# Designing a minibinder for a Natronolimnobius halobacterial output domain

The target is a halobacterial output domain-containing protein from Natronolimnobius.

Target sequence: MPDITSRKTDRLVVIDTDIGHSLYYDPGRGTYHSWYDSEAYEPITTRLLVGVATALETEIADLEALGDHINPDALNALCTHWGAESRTVSGSVSFRYERCQITVDADGEIIIDPRDEVPL

Starting binder sequence: PEEVRLSPELARRLGEPIEERAREAPNPELVRLVFSLFLGGREPVTVTLPAADAEEVRRIIERAAQ

Here is the predicted structure of the unmutated complex.
Amino acid sequence: MPDITSRKTDRLVVIDTDIGHSLYYDPGRGTYHSWYDSEAYEPITTRLLVGVATALETEIADLEALGDHINPDALNALCTHWGAESRTVSGSVSFRYERCQITVDADGEIIIDPRDEVPL
Amino acid sequence: PEEVRLSPELARRLGEPIEERAREAPNPELVRLVFSLFLGGREPVTVTLPAADAEEVRRIIERAAQ
Repeated sequence: MPDITSRKTDRLVVIDTDIGHSLYYDPGRGTYHSWYDSEAYEPITTRLLVGVATALETEIADLEALGDHINPDALNALCTHWGAESRTVSGSVSFRYERCQITVDADGEIIIDPRDEVPL
Repeated sequence: PEEVRLSPELARRLGEPIEERAREAPNPELVRLVFSLFLGGREPVTVTLPAADAEEVRRIIERAAQ
């Protein structure tokens, strides 16, 4: 359980994943949360795909290609930039994928909201 | 923080040149960033960045997307 979200984690449920970083479920909002670490050598798109597949209770192989919805190389490059800079940056990217609303924050948080039809 | 929002319909309708469209927006660098993230996409992508960071981020993403 991440220390940076101790007040926010009093309602989070830990979900085991294959990748060594936990996925968290917020039953109050119905959202899934994960934190990426650009120094962990894992592309954010992999963590995103695992999170969505887990939230939808399906396999990554059954998901639509991420590239039909957002450019995955561009998303990876943006997240690497945010993680590599020594200065504090702010920012976010939000988009829809597999009927989930996805938000990726510059502070490393990935939010997966599987609620139906939430426009930006 | 400044925000740029683009939809697939708007991007397709306007076509090229992207630079003329970006010049007309309040934050041209952010418009180009959203186009790069949105290449081939069907739904809106929203990007929020500080204006001071937008140009550097745009270049990084354009290079990765090409």

All structures and binding effects here are computed, and only experiments could confirm them.

## The binder's second helix

The first candidate changes glutamate 29 to valine in the binder's second helix, where the glutamate has no consistent contact with the target. The model suggests that this mutation leaves affinity much higher than before. Val29 rests against target His81, and binder Leu33 now meets target Ala77 and Leu78. Binder Asp53 loses its hydrogen bond to His81, but the like charges of binder Glu56 and target Glu85 move apart. A nonpolar side chain probably helps this helix settle onto the target. This becomes the working design.

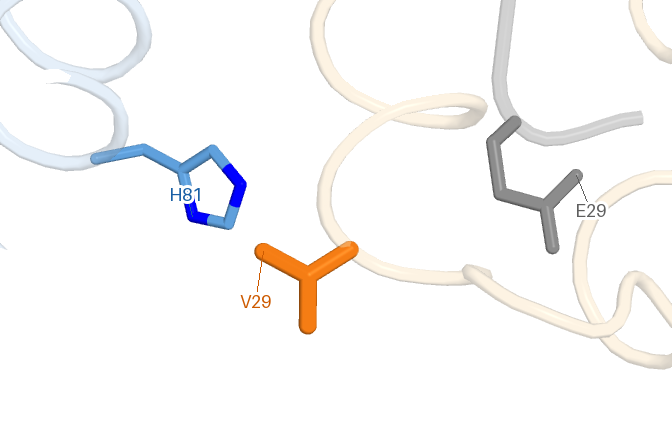
Glutamate 29 to valine beside target His81, with the old binder overlaid on the new pose, the old side chain gray, the new one orange and target residues blue. Dashes in these pictures mark polar contacts in a single prediction; some don't hold up in repeat predictions, and the text doesn't count them.

Next comes leucine 33 to isoleucine, replacing a side chain that lies against target Ala77, Leu78 and His81. The predicted takeaway is that binding deteriorates sharply. The binder shifts, Ile33 makes no lasting contact, and binder Leu37 leaves target Ile70, Ala74 and Leu75. Isoleucine is as greasy as leucine but branches nearer the backbone, so shape seems to matter here.

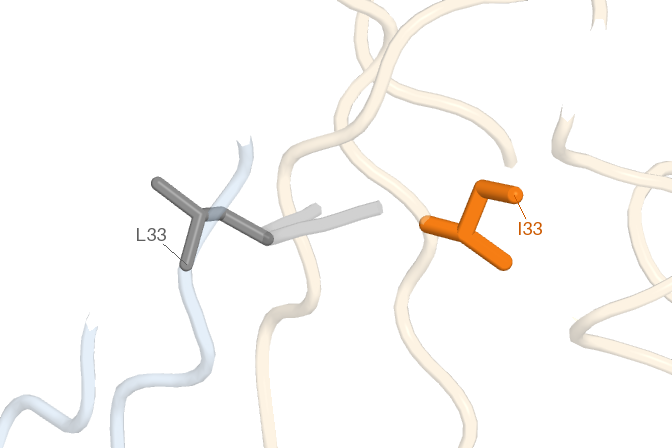
Leucine 33 to isoleucine, with the old binder overlaid on the new pose and no target residue near enough to draw.

## The paired strands and the helix beside them

Binder Thr46, in the second strand, hydrogen-bonds backbone to backbone with target Ser94. If the binder is given threonine 46 to aspartate, it is predicted to bind worse. The backbone bond survives and binder Ser36 and Leu37 gain hydrogen bonds to target Asn71, so the contacts do not explain the decline. Aspartate's poor fit to strands may contribute.

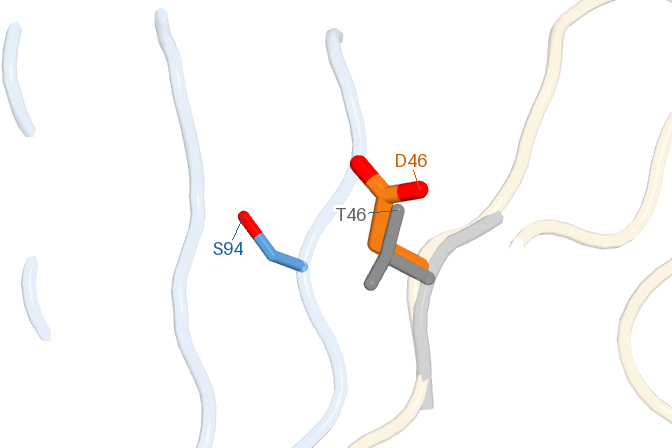
Threonine 46 to aspartate, shown with target Ser94.

Leucine 37 to tyrosine alters a second-helix residue nestled among target Ile70, Ala74, Leu75 and Val93. The model suggests that affinity ends up far lower. Tyrosine reaches the same residues, but binder Val45 loses touch with target Ile70. The larger, hydroxyl-bearing ring may sit awkwardly in this nonpolar patch.

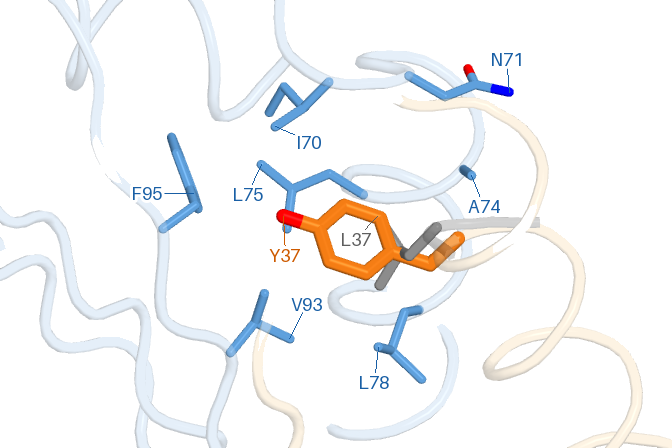
Tyrosine in place of leucine 37, among target Ile70, Asn71, Ala74, Leu75, Leu78, Val93 and Phe95.

Another candidate changes leucine 37 to tryptophan, facing that same patch. The computed takeaway is a steep fall in binding. The binder moves, Trp37 finds no stable partner, and binder Leu33 comes away from target Ala77 and Leu78. Together with tyrosine, this suggests the site suits an aliphatic side chain better than a bulky ring.

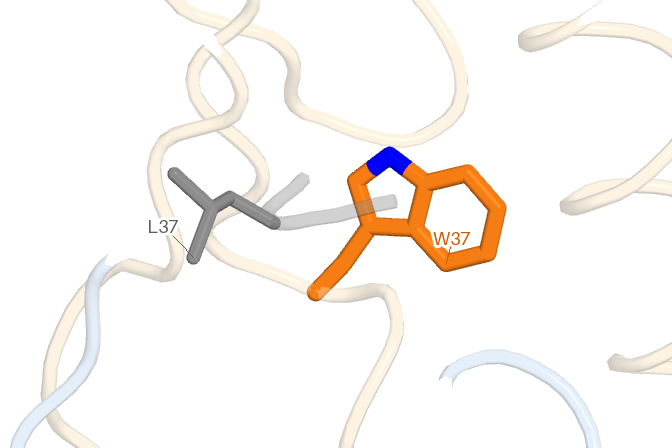
Leucine 37 to tryptophan, with the old binder superimposed on the new pose and no target residue in drawing range.

Back at the backbone pairing with target Ser94, the mutation is threonine 46 to tyrosine. With it, the binder is expected to bind much worse. Tyr46 keeps the bond and touches the target's terminal Leu120, but the binder adopts a different pose. The ring may favor another arrangement, and its added contact does not compensate.

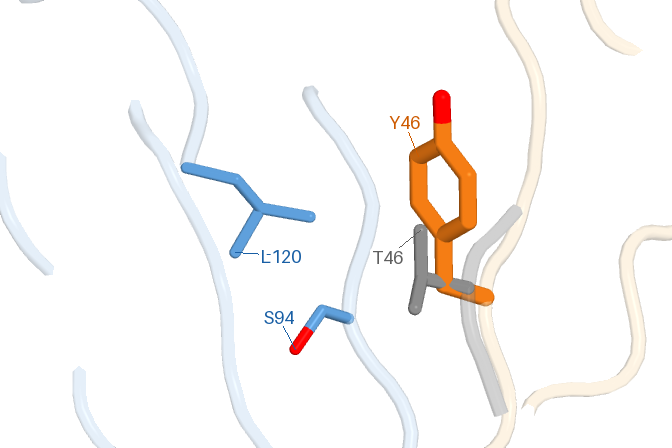
Threonine 46 to tyrosine, alongside target Ser94 and Leu120.

Serine 36 to aspartate changes a second-helix residue that only grazes target Asn71 and Ala74. The model suggests that this leaves affinity lower than before. Aspartate grazes the same residues, and binder Pro1 picks up target Ser90, neither of which explains the loss. A negative charge may be unwelcome near target Asp73.

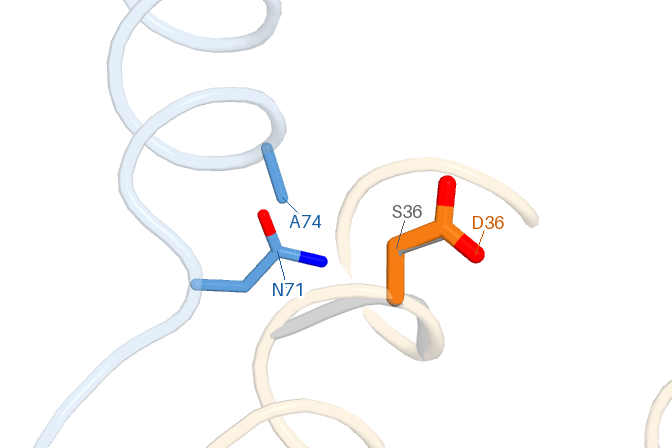
Serine 36 to aspartate, next to target Asn71 and Ala74.

Binder Leu49, in the second strand, brushes target Trp82 and Ser90. For leucine 49 to lysine, the computed takeaway is that binding deteriorates greatly. The model cannot place the binder reliably, so no new contacts can be read. Leucine may support the binder's own fold in a way that charged lysine cannot.

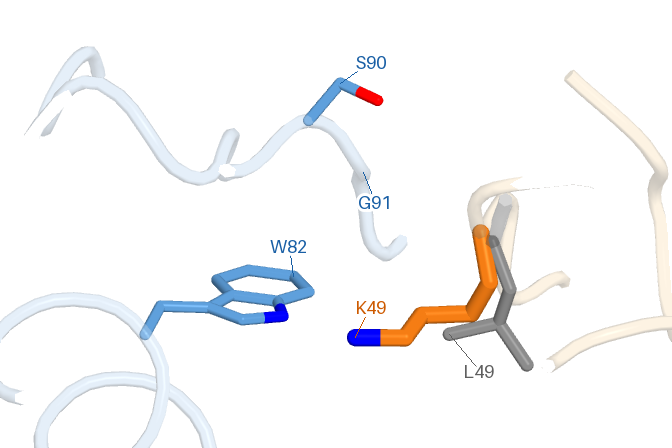
Leucine 49 to lysine, drawn with target Trp82, Ser90 and Gly91.

Its neighbor Thr48 pairs backbones with target Ser92 and makes a further hydrogen bond to that residue. Given threonine 48 to tyrosine, the binder is predicted to bind far worse. Its position on the target again becomes uncertain. Tyrosine holds its hydroxyl much farther from the backbone, so it probably cannot reproduce threonine's short link to the serine.

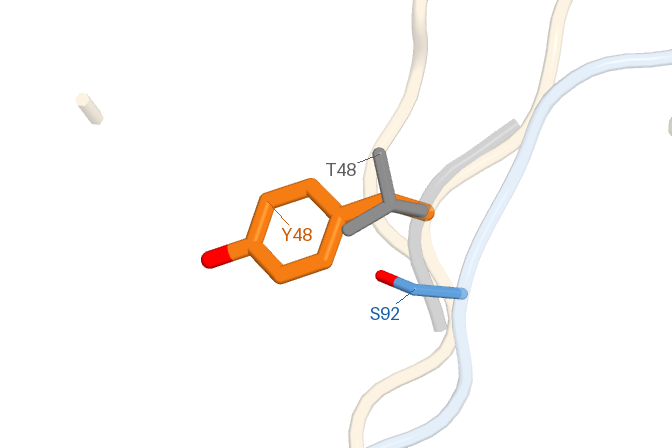
Threonine 48 to tyrosine, opposite target Ser92.

## The helix face around target Ala74 and His81

Leucine 33 to tyrosine revisits the binder's contact with target Ala77, Leu78 and His81. The model suggests that affinity drops a long way. As with isoleucine, the binder slides, position 33 disengages, and binder Leu37 loses target Ile70, Ala74 and Leu75. The ring is presumably too large for the space leucine fills.

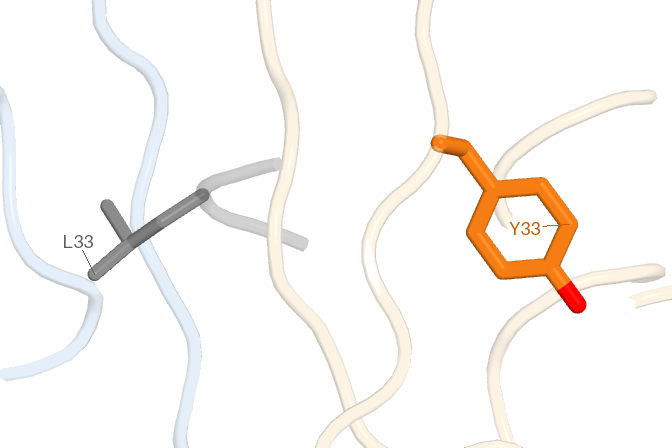
Leucine 33 to tyrosine, with the old binder laid over the new pose and no target residue close enough to show.

Valine 29 to threonine replaces the side chain resting on target His81. Here the predicted takeaway is much weaker binding. Thr29 does not hold that contact, the pose shifts, and binder Leu33 parts from target Ala77 and Leu78. Threonine has nearly valine's shape, with a hydroxyl for a methyl. Since glutamate also fails to engage, nonpolar character looks important.

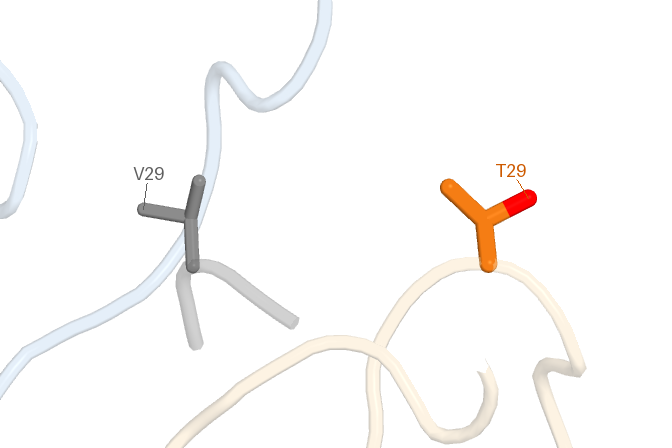
Valine 29 to threonine, with the old binder overlaid on the new pose and no target residue near enough to appear.

The following candidate carries serine 36 to alanine, at the light contact with target Asn71 and Ala74. This binder is expected to bind worse than the working design. It repositions so that Ala36 skims target Val93, while binder Leu33 loses target Ala77 and Leu78. With aspartate also unfavorable, a small, neutral, polar residue may suit this spot, though serine's faint contacts leave the reason unclear.

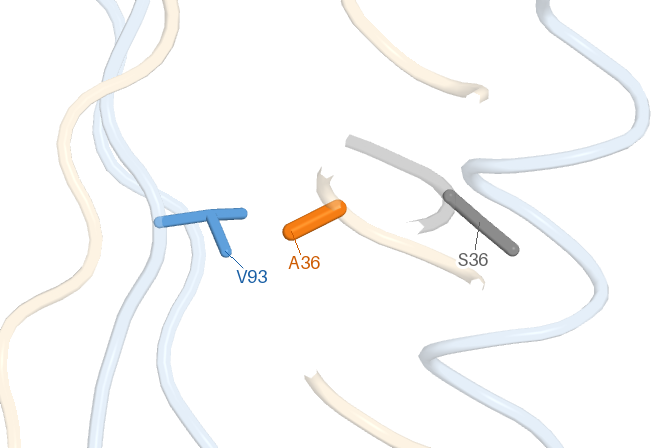
Serine 36 to alanine near target Val93, with the old binder superimposed on the new pose.

## Strand, helix and loop positions

Threonine 46 to isoleucine returns to the backbone pairing with target Ser94. The model suggests that it leaves affinity far lower. The bond persists, but the binder shifts, separating its Leu33 from target Ala77 and Leu78 and its Leu37 from target Ile70. Isoleucine favors strands, so strand preference alone cannot account for the results here. Threonine's mix of small size and uncharged polarity may be what counts.

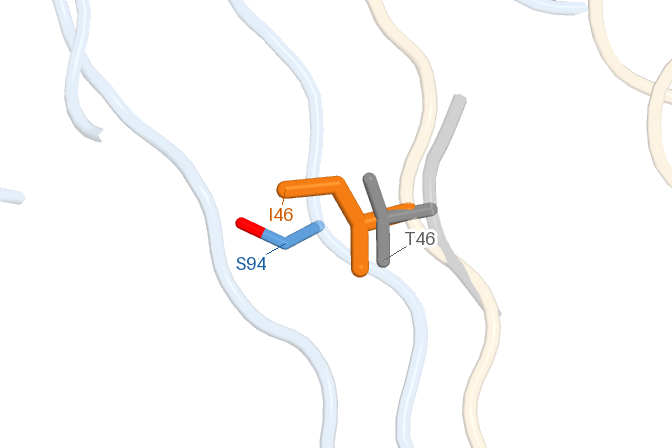
Threonine 46 to isoleucine, across from target Ser94.

Binder Gly15 lies in the first helix and has no regular contact with the target. For glycine 15 to leucine, the predicted takeaway is that binding improves. Leu15 also stays clear of the target, so any benefit is probably indirect. Leucine favors helices far more than flexible glycine does and may steady the fold. The mutation joins Val29 in the working design.

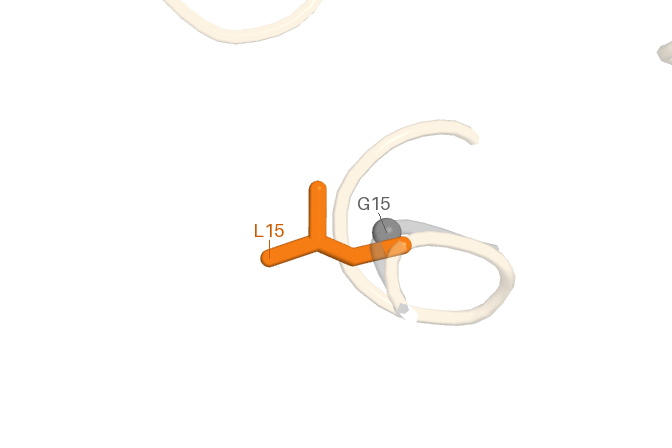
Glycine 15 to leucine, with no target residue within drawing distance.

In this working design, binder Leu33 sits against target Ala77 and Leu78. If given leucine 33 to glutamine, the binder is predicted to bind less well. Gln33 keeps Ala77 but loses Leu78, plausibly because a polar amide is a poor partner for leucine. Isoleucine, tyrosine and glutamine together point to a need for both leucine's shape and its nonpolar surface.

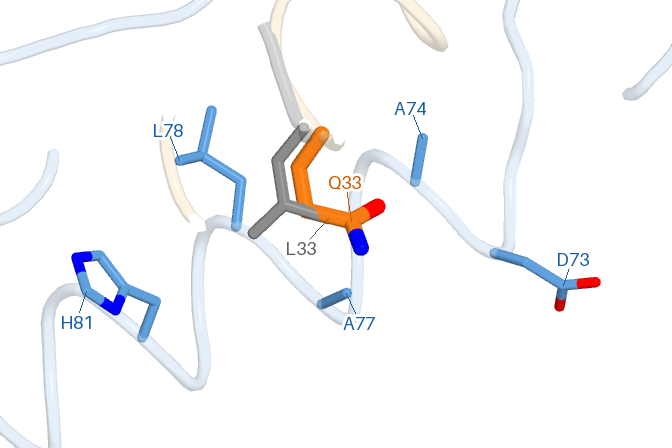
Leucine 33 to glutamine, surrounded by target Asp73, Ala74, Ala77, Leu78 and His81.

Glutamate 43 to histidine changes a binder loop residue in marginal contact with target Arg96. The model suggests that affinity stays about where it was. His43 has no persistent contact, which implies that the glutamate contributes little despite the opposite charge nearby. The mutation is not kept.

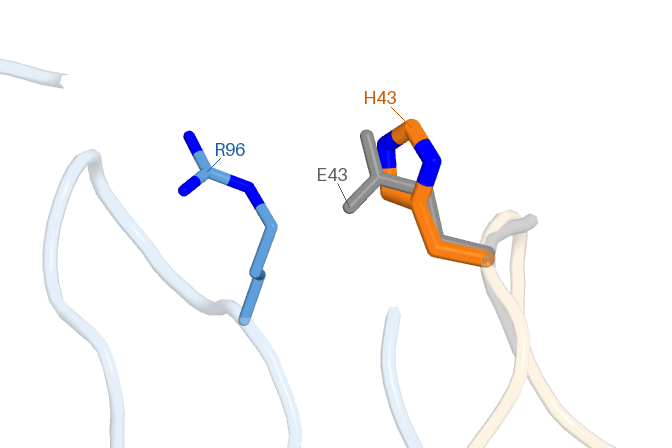
Glutamate 43 to histidine, shown with target Arg96.

## The interface as a whole

The best design combines glutamate 29 to valine with glycine 15 to leucine. It is predicted to bind far better than the starting binder, with a confidently modelled interface.

Final binder sequence: PEEVRLSPELARRLLEPIEERAREAPNPVLVRLVFSLFLGGREPVTVTLPAADAEEVRRIIERAAQ

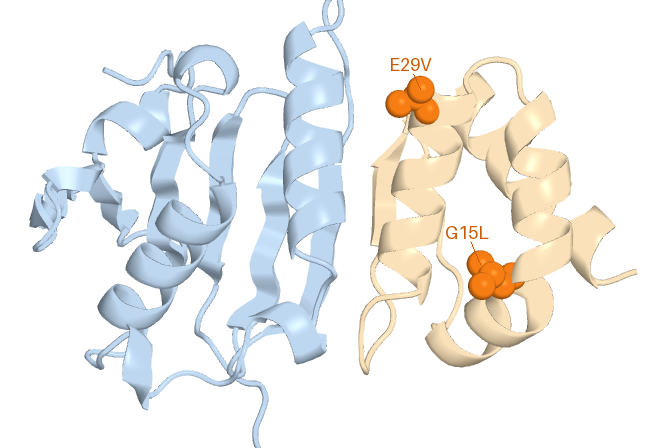
The final complex, with the target pale blue, the binder pale orange and the side chains that differ from the start as orange spheres.

The predictions favor a binder that lays aliphatic side chains along the target's helical surface while pairing with its strand. Binder Val29 and Leu30 meet target His81, and Leu33 covers target Ala77 and Leu78. Binder Leu37 fits among target Ile70, Ala74, Leu75 and Val93, with binder Val45 against target Ile70 and Phe95. Binder Thr46 and Thr48 pair with target Ser94 and Ser92, and threonine is preferred to every replacement tried at either position. Away from the main contacts, the binder is predicted to do best with serine at 36 and leucine at 15 and 49, while position 43 accepts glutamate or histidine.

The predictions argue against polar residues at binder position 29, isoleucine or glutamine at 33, aspartate or alanine at 36, aspartate or isoleucine at 46, and lysine at 49. They also disfavor large aromatic rings at 33, 37, 46 and 48, where moderate side chains appear to let helix and strand sit on the target together.